# A nanobody interface on methylated-DNA--[protein]-cysteine S-methyltransferase

The nanobody covers a helix near the N terminus of this DNA repair protein, together with neighbouring loops. Leucine, valine and phenylalanine side chains form a nonpolar patch there, bordered by charged residues.

Target sequence: MTKKTEFEKAVLVATFKIPKGKVSTYKKIAEKIGRPRAYRAVGNALHKNPLAPVVPCHRVVKSDGGFGGERRGAESRRSLLEKEGIPTENGRVTISEDIVV

Starting nanobody: QVQLVESGGGMVQPGGSLRLSCAASGFTLSGNFLSWVRRAPGKGPEWVSTIIDDDDATSYADSVKGRFTISRDNAKNTLYLQMNSLKPEDTALYYCTAYVFYPDPDYDSGPLYWGQGTQVTVSS

Backbone model:
């Protein structure tokens, strides 16, 4: 498995394991996979995610609770999280230790 | 040449059970993302279940949770779906799919591969 393929797989595996009712951040995913500075690359891998929502990339948000990417995609991801019981305010996830993994 | 061949479909009465099999060739199941997807008559694809990697992490659609069990046998390179307490709404063509992570640096992560499907019909 190449370094590029290993990175993409690690991102998807870490994301798959985020339970319903929880979120993570691009930064935390990067840290979990041993690539703490690669949070932009995590975003790119999740943007290409061919397994959404099975690999729940909608559960990965910015550190401030914001949604990355295009506006329509961000609105769709917020709607999915709200259906899962994640608190949102002013278009952002309300970050707390209770919901961030 | 990745191939996925499903089998084990058939007709059963409501409340019955079936076990679907998916024989894989051209790649090993270990280290890849494996799913069952179904198409009911007149509907688009509906994801059923996924199993990933060697740590046996699994996920299920709400509609099948508690009734269906995804599993694999790496020695036989075969994916399974045990379906219990079947309902008429489970009637569908069931497909095995794989997202394969290639070791070759000239490959991006591959497309989803699909089998031909196996028919499950639940009716009284």
């Amino acid at each position: 498995m190449t370094k590029k393929t290993e990175f993409e797989k690690a991102v998807l595996v870490a994301t798959f394991k985020i339970p319903k009712g929880k979120v993570s951040t691009y930064k935390k995913i990067a840290e979990k996979i041993g690539r703490p500075r690669a949070y932009r690359a995590v975003g790119n891998a999740l943007h290409k995610n061919p397994l959404a929502p099975v690999v729940p990339c909608h559960r990965v948000v910015k550190s401030d609770g914001g949604f990355g990417g295009e506006r329509r995609g961000a609105e769709s991801r917020r709607s999915l999280l709200e259906k899962e019981g994640i608190p949102t305010e002013n278009g952002r996830v309300t970050i707390s230790e209770d919901i961030v993994v | 040449q990745v191939q996925l061949v499903e089998s084990g479909g058939g007709m059963v009465q409501p409340g019955g059970s079936l076990r679907l099999s998916c024989a894989a060739s051209g790649f090993t199941l270990s280290g890849n993302f494996l799913s069952w997807v179904r198409r009911a008559p007149g509907k688009g694809p509906e994801w059923v279940s996924t199993i990933i990697d060697d740590d046996d992490a699994t996920s299920y659609a709400d509609s099948v949770k508690g009734r269906f069990t995804i599993s694999r046998d790496n020695a036989k390179n075969t994916l399974y779906l045990q379906m219990n307490s079947l309902k008429p709404e489970d009637t569908a063509l069931y497909y095995c799919t794989a997202y394969v992570f290639y070791p070759d640096p000239d490959y991006d992560s591959g497309p989803l591969y699909w089998g031909q499907g196996t028919q499950v019909t639940v009716s009284s």

All structures and outcomes here are computational predictions, and none comes from an experiment. Residues are numbered sequentially along each chain, not by an antibody scheme. Each candidate is made from, and compared with, the best design so far, called the template.

## The binding loops along the target helix

The first candidate carries Y102L/S109T in CDR3, where Y102 grazes target M1 and T5, and S109 hydrogen-bonds to target E8. It ranks about the same, and the template stays. Neither new residue holds a steady contact, suggesting that the serine's hydrogen bond contributes little.

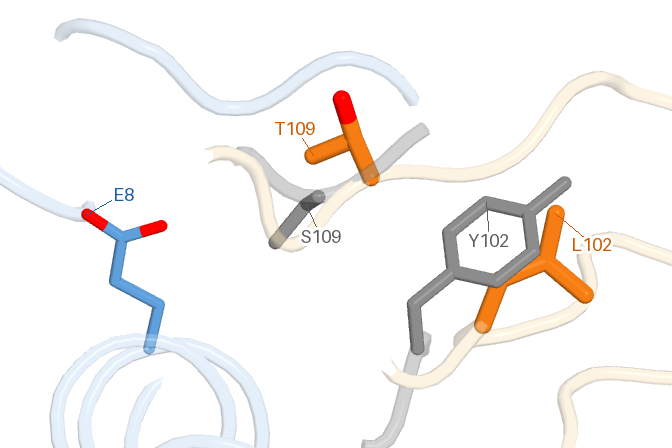
Y102L/S109T is shown near target E8, with old side chains gray, new ones orange and target residues blue. Throughout, dashed lines are the polar contacts of just the one model drawn; the description keeps to bonds found in a majority of the models.

G31Y/F101Y alters a CDR1 glycine whose backbone hydrogen-bonds to target K9, and a CDR3 ring resting on target T5, K9 and L12. The pair ranks worse. Y31 makes no lasting contact, and Y101 lies against target M1 and T5, away from K9 and L12. Either loss could be responsible.

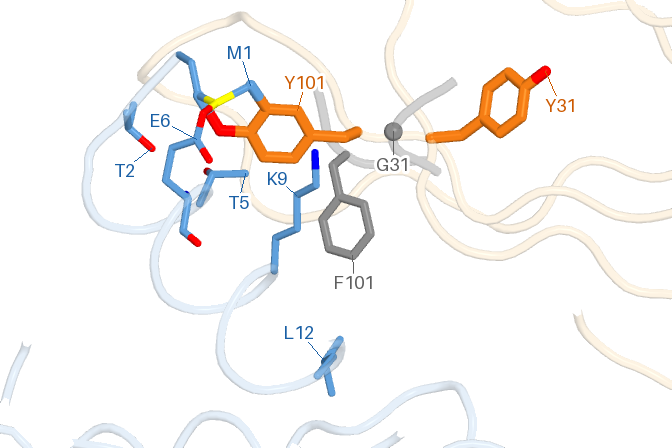
G31Y/F101Y is shown with target M1, T2, T5, E6, K9 and L12.

In A57F/L112H, the CDR2 alanine being replaced sits against target F16, while the CDR3 leucine only brushes target L51. This candidate ranks better and becomes the template. F57 spans target F16 and K17, H112 settles against target L51, and binder F33 also reaches F16. Fuller coverage of the nonpolar patch is a plausible cause, though the two mutations cannot be separated.

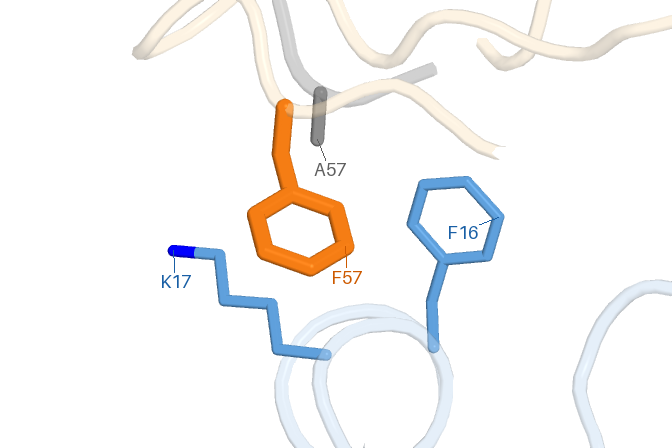
A57F is shown beside target F16 and K17.

Y102A/D106G/G110S changes three CDR3 residues, of which only Y102 meets the target, lightly at M1. The result ranks better, and all three are carried forward. A102 grazes target M1 and T5, S110 grazes target E8, and G106 stays clear, while binder Y99 gains a hydrogen bond to E8. The benefit may come indirectly, through the way the loop sits.

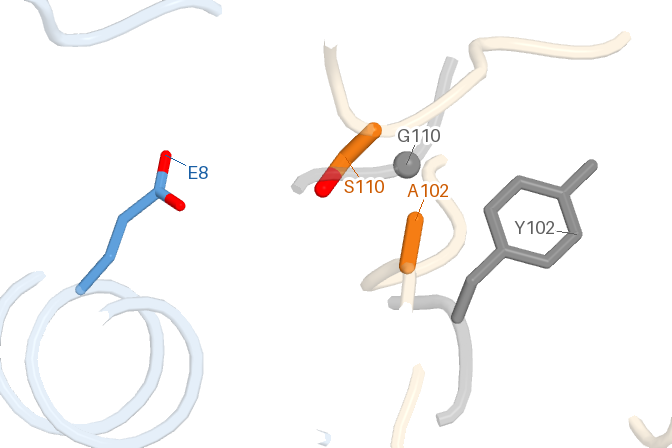
Y102A and G110S are shown with target E8.

## The nonpolar patch

F57E/Y99V replaces two aromatics: F57, on target F16 and K17, and CDR3 residue Y99, which lies against target P50 and L51 and bonds to E8. It ranks far worse. E57 keeps its neighbours, but V99 reaches only L51. Binder F33 loses target F16, and the salt bridge from framework D62 to target K20 breaks. A charge beside the patch and a shorter side chain at 99 may both be costly.

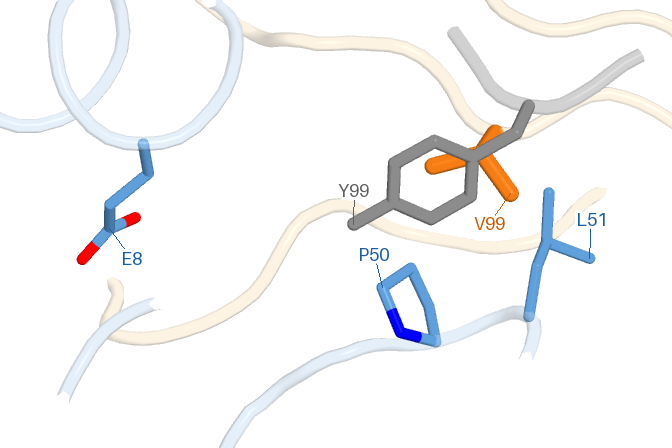
Y99V is shown with target E8, P50 and L51.

S59G/Y99R changes the same tyrosine along with a CDR2 serine that rests on target F16. This too ranks far worse. R99 forms a salt bridge with target E8 and hydrogen-bonds to target N49, but leaves P50 and L51. G59 scarcely reaches target F16, and binder F33 loses it. The new polar contacts apparently cannot replace the lost nonpolar ones.

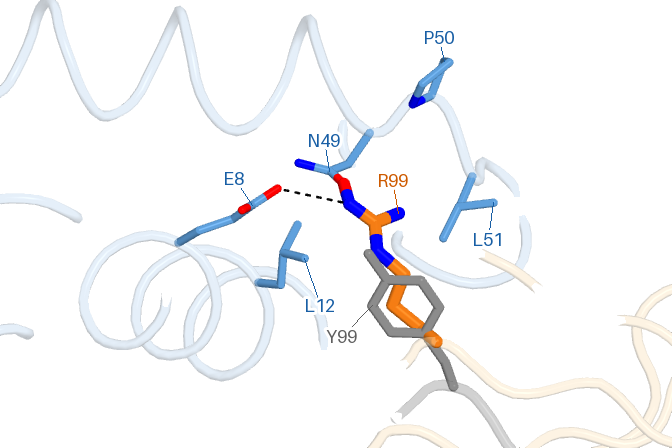
Y99R is shown with target E8, L12, N49, P50 and L51.

I52V/P103L shortens a CDR2 isoleucine lying on target V13 and F16, and replaces a CDR3 proline that skims target M1 and T2. The candidate ranks worse. V52 retains both partners, but L103 has no steady contact and the nanobody shifts, separating binder Y99 from target E8 and binder F101 from target T5. The proline's rigid ring may help position CDR3.

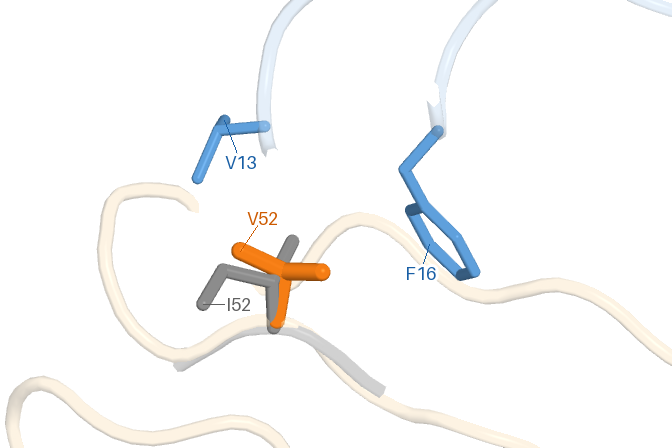
I52V is shown against target V13 and F16.

F33Y/Y99L pairs another replacement of the tyrosine on target E8, P50 and L51 with a change in CDR1, where F33 contacts target L12, V13, F16, L51 and V55. The ranking is far worse. Y33 meets target F16, V54 and V55, and L99 only target L12. A hydroxyl may be hard to bury at 33, although the loss of Y99 could suffice: all three of its replacements give up target P50.

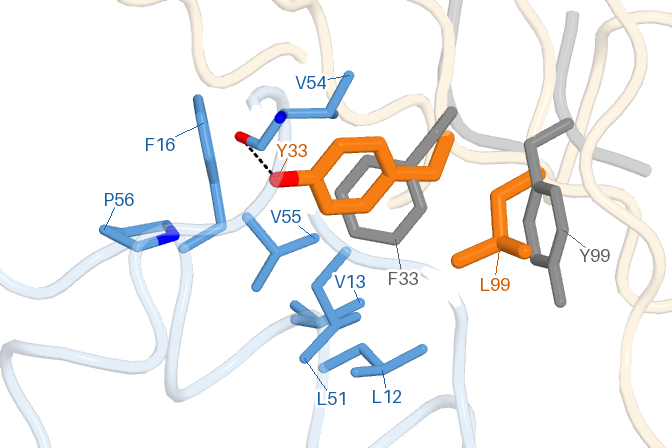
F33Y/Y99L is shown with target L12, V13, F16, L51, V54, V55 and P56.

## CDR3 and the target's N terminus

In the template for F101L/A102N/H112Y, F101 covers target M1, T5, K9 and L12. A102 lightly touches target M1 and T5, and H112 now only brushes target L51. The triple mutant ranks far worse. Y112 lies against L51 and N102 grazes T5, but L101 keeps only K9. The nanobody moves, and its F33 and Y99 lose target L51 and P50, respectively. Leucine may be too small to stand in for the ring.

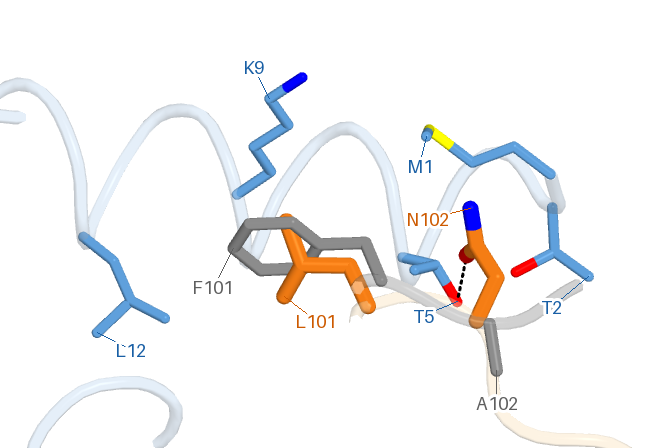
F101L and A102N are shown with target M1, T2, T5, K9 and L12.

Y107G/P111G removes two CDR3 side chains that have no stable contact with the target. It ranks better and is adopted as the template. The glycines make no steady contact either, but binder H112 now rests on target L51 and hydrogen-bonds to the backbone of target P50, while binder Y99 releases target E8. Added backbone freedom may let the loop seat its histidine more closely.

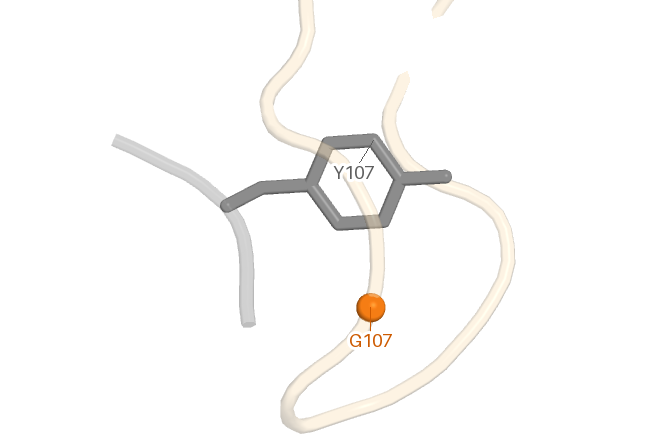
Y107G is shown with the old binder laid onto the new pose, and no target residue is near enough to be drawn.

T50V/P103L affects a CDR2 threonine on target F16 and V54, and the proline, now joined to target M1 by a hydrogen bond between backbones. This candidate ranks far worse. V50 keeps the threonine's partners, whereas L103 disengages. Binder F101 loses target M1 and binder H112 loses target P50 and L51, although Y99 and F101 pick up target E8. A rearranged CDR3 would fit both candidates containing P103L, but neither isolates that mutation.

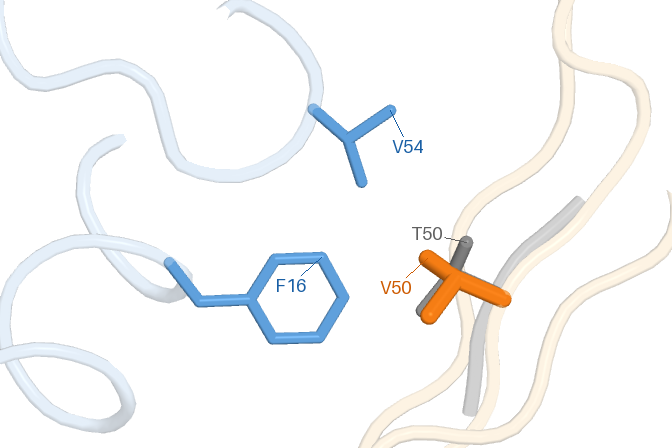
T50V is shown beside target F16 and V54.

## The rim of the interface

I52V/D54E again trims the isoleucine on target V13 and F16, and lengthens a CDR2 aspartate that forms a salt bridge with target K9. The ranking is essentially unchanged, so the template is retained. V52 touches only F16, and E54 loses the bridge. Both lost contacts seem dispensable here, which points to P103L as the likelier liability in I52V/P103L.

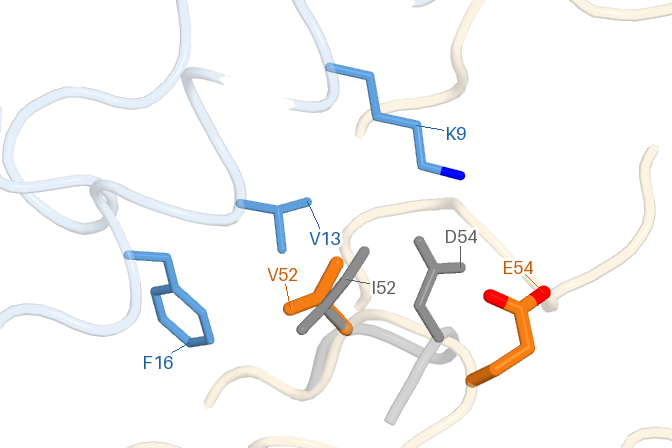
I52V/D54E is shown with target K9, V13 and F16.

F57E/S110N exchanges the ring on target F16 and K17 and a serine that now skims target T5. It ranks worse than the template. E57 contacts the same pair and N110 grazes target T5 and E8, but binder H112 lets go of target P50 and L51. Glutamate probably covers F16 less well than phenylalanine does, though the disturbance in CDR3 may also count.

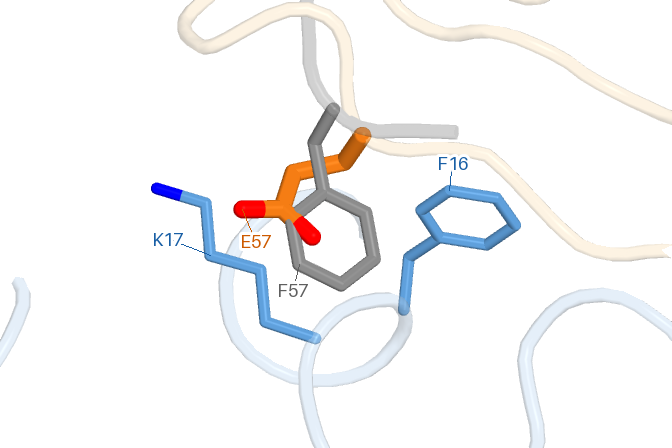
F57E is shown beside target F16 and K17.

D104G/P105S replaces a CDR3 aspartate with no regular partner and a proline lying on target T2. The candidate ranks level with the template and is not kept. G104 brushes target M1 and T2, while S105 loses the proline's contact, which therefore appears to matter little.

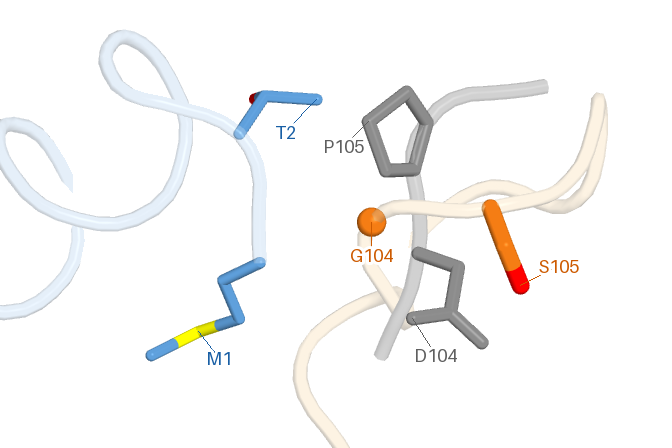
D104G/P105S is shown with target M1 and T2.

## The rings around target L12

F33I/A102W changes the phenylalanine contacting target L12, V13, F16, L51 and V55, and the alanine that grazes target M1 and T5. A far worse ranking follows. I33 only just reaches L12 and V13, and W102 touches no more than alanine did. The nanobody shifts, and despite some new contacts, its T50 loses target V54 while its Y99 and H112 lose target P50. A branched side chain probably cannot span the patch as the flat ring does, although the bulky tryptophan may contribute.

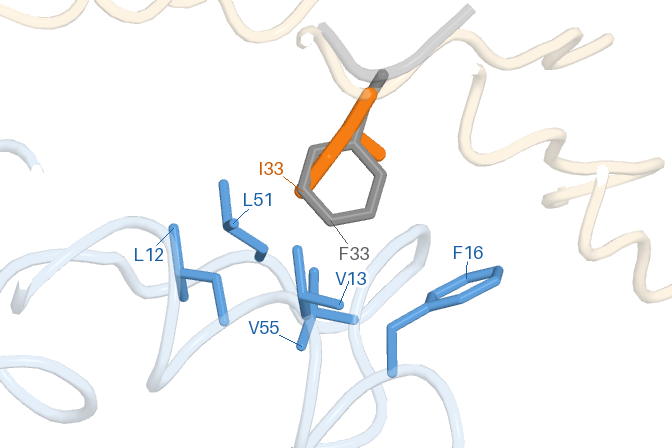
F33I is shown with target L12, V13, F16, L51 and V55.

D54G/F101I removes the aspartate paired with target K9 and the ring covering target M1, T5, K9 and L12. This combination ranks far worse. G54 has no steady contact and I101 keeps only K9, while binder D55 comes to rest on target K17. Because the salt bridge is lost without evident cost in I52V/D54E, F101I is the likelier cause.

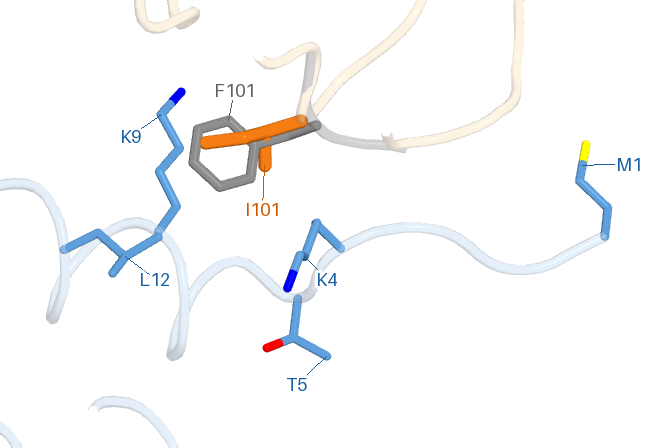
F101I is shown with target M1, K4, T5, K9 and L12.

## The interface as a whole

The best design carries A57F/Y102A/D106G/Y107G/G110S/P111G/L112H. It ranks far better than the starting nanobody, and its interface is predicted with confidence.

Final sequence: QVQLVESGGGMVQPGGSLRLSCAASGFTLSGNFLSWVRRAPGKGPEWVSTIIDDDDFTSYADSVKGRFTISRDNAKNTLYLQMNSLKPEDTALYYCTAYVFAPDPGGDSSGHYWGQGTQVTVSS

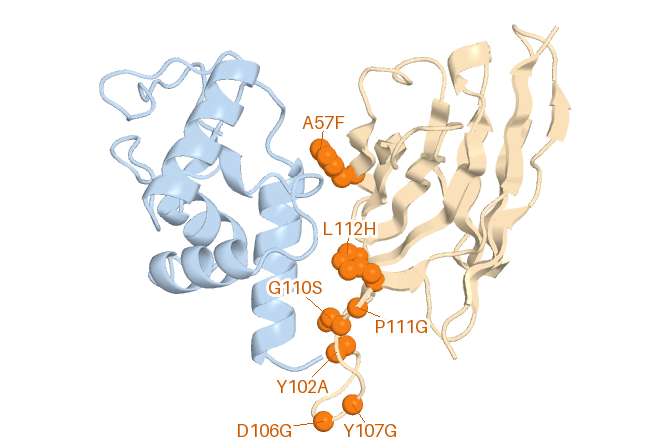
The final complex is shown with the target pale blue, the binder pale orange and side chains that differ from the start as orange spheres.

The predictions favor aromatic coverage of the target's nonpolar patch: binder F33 among target L12, V13, F16, L51 and V55, binder Y99 on target P50 and L51, and binder F101 along target M1, T5, K9 and L12. They also favor F57 over target F16 and K17, and H112 bonded to the target P50 backbone. In CDR3, the preferred designs keep P103 and place small residues at 102, 106, 107, 110 and 111. Every candidate combines mutations, so these individual assignments remain inferences.

Changes around binder positions 52, 54, 104, 105 and 109 can be tolerated. The predictions argue against replacing the rings at 33, 99 and 101, even with tyrosine at 33 or 101, and against glutamate at 57 or leucine at 103. They also disfavor trading nonpolar coverage for a polar bond to target E8.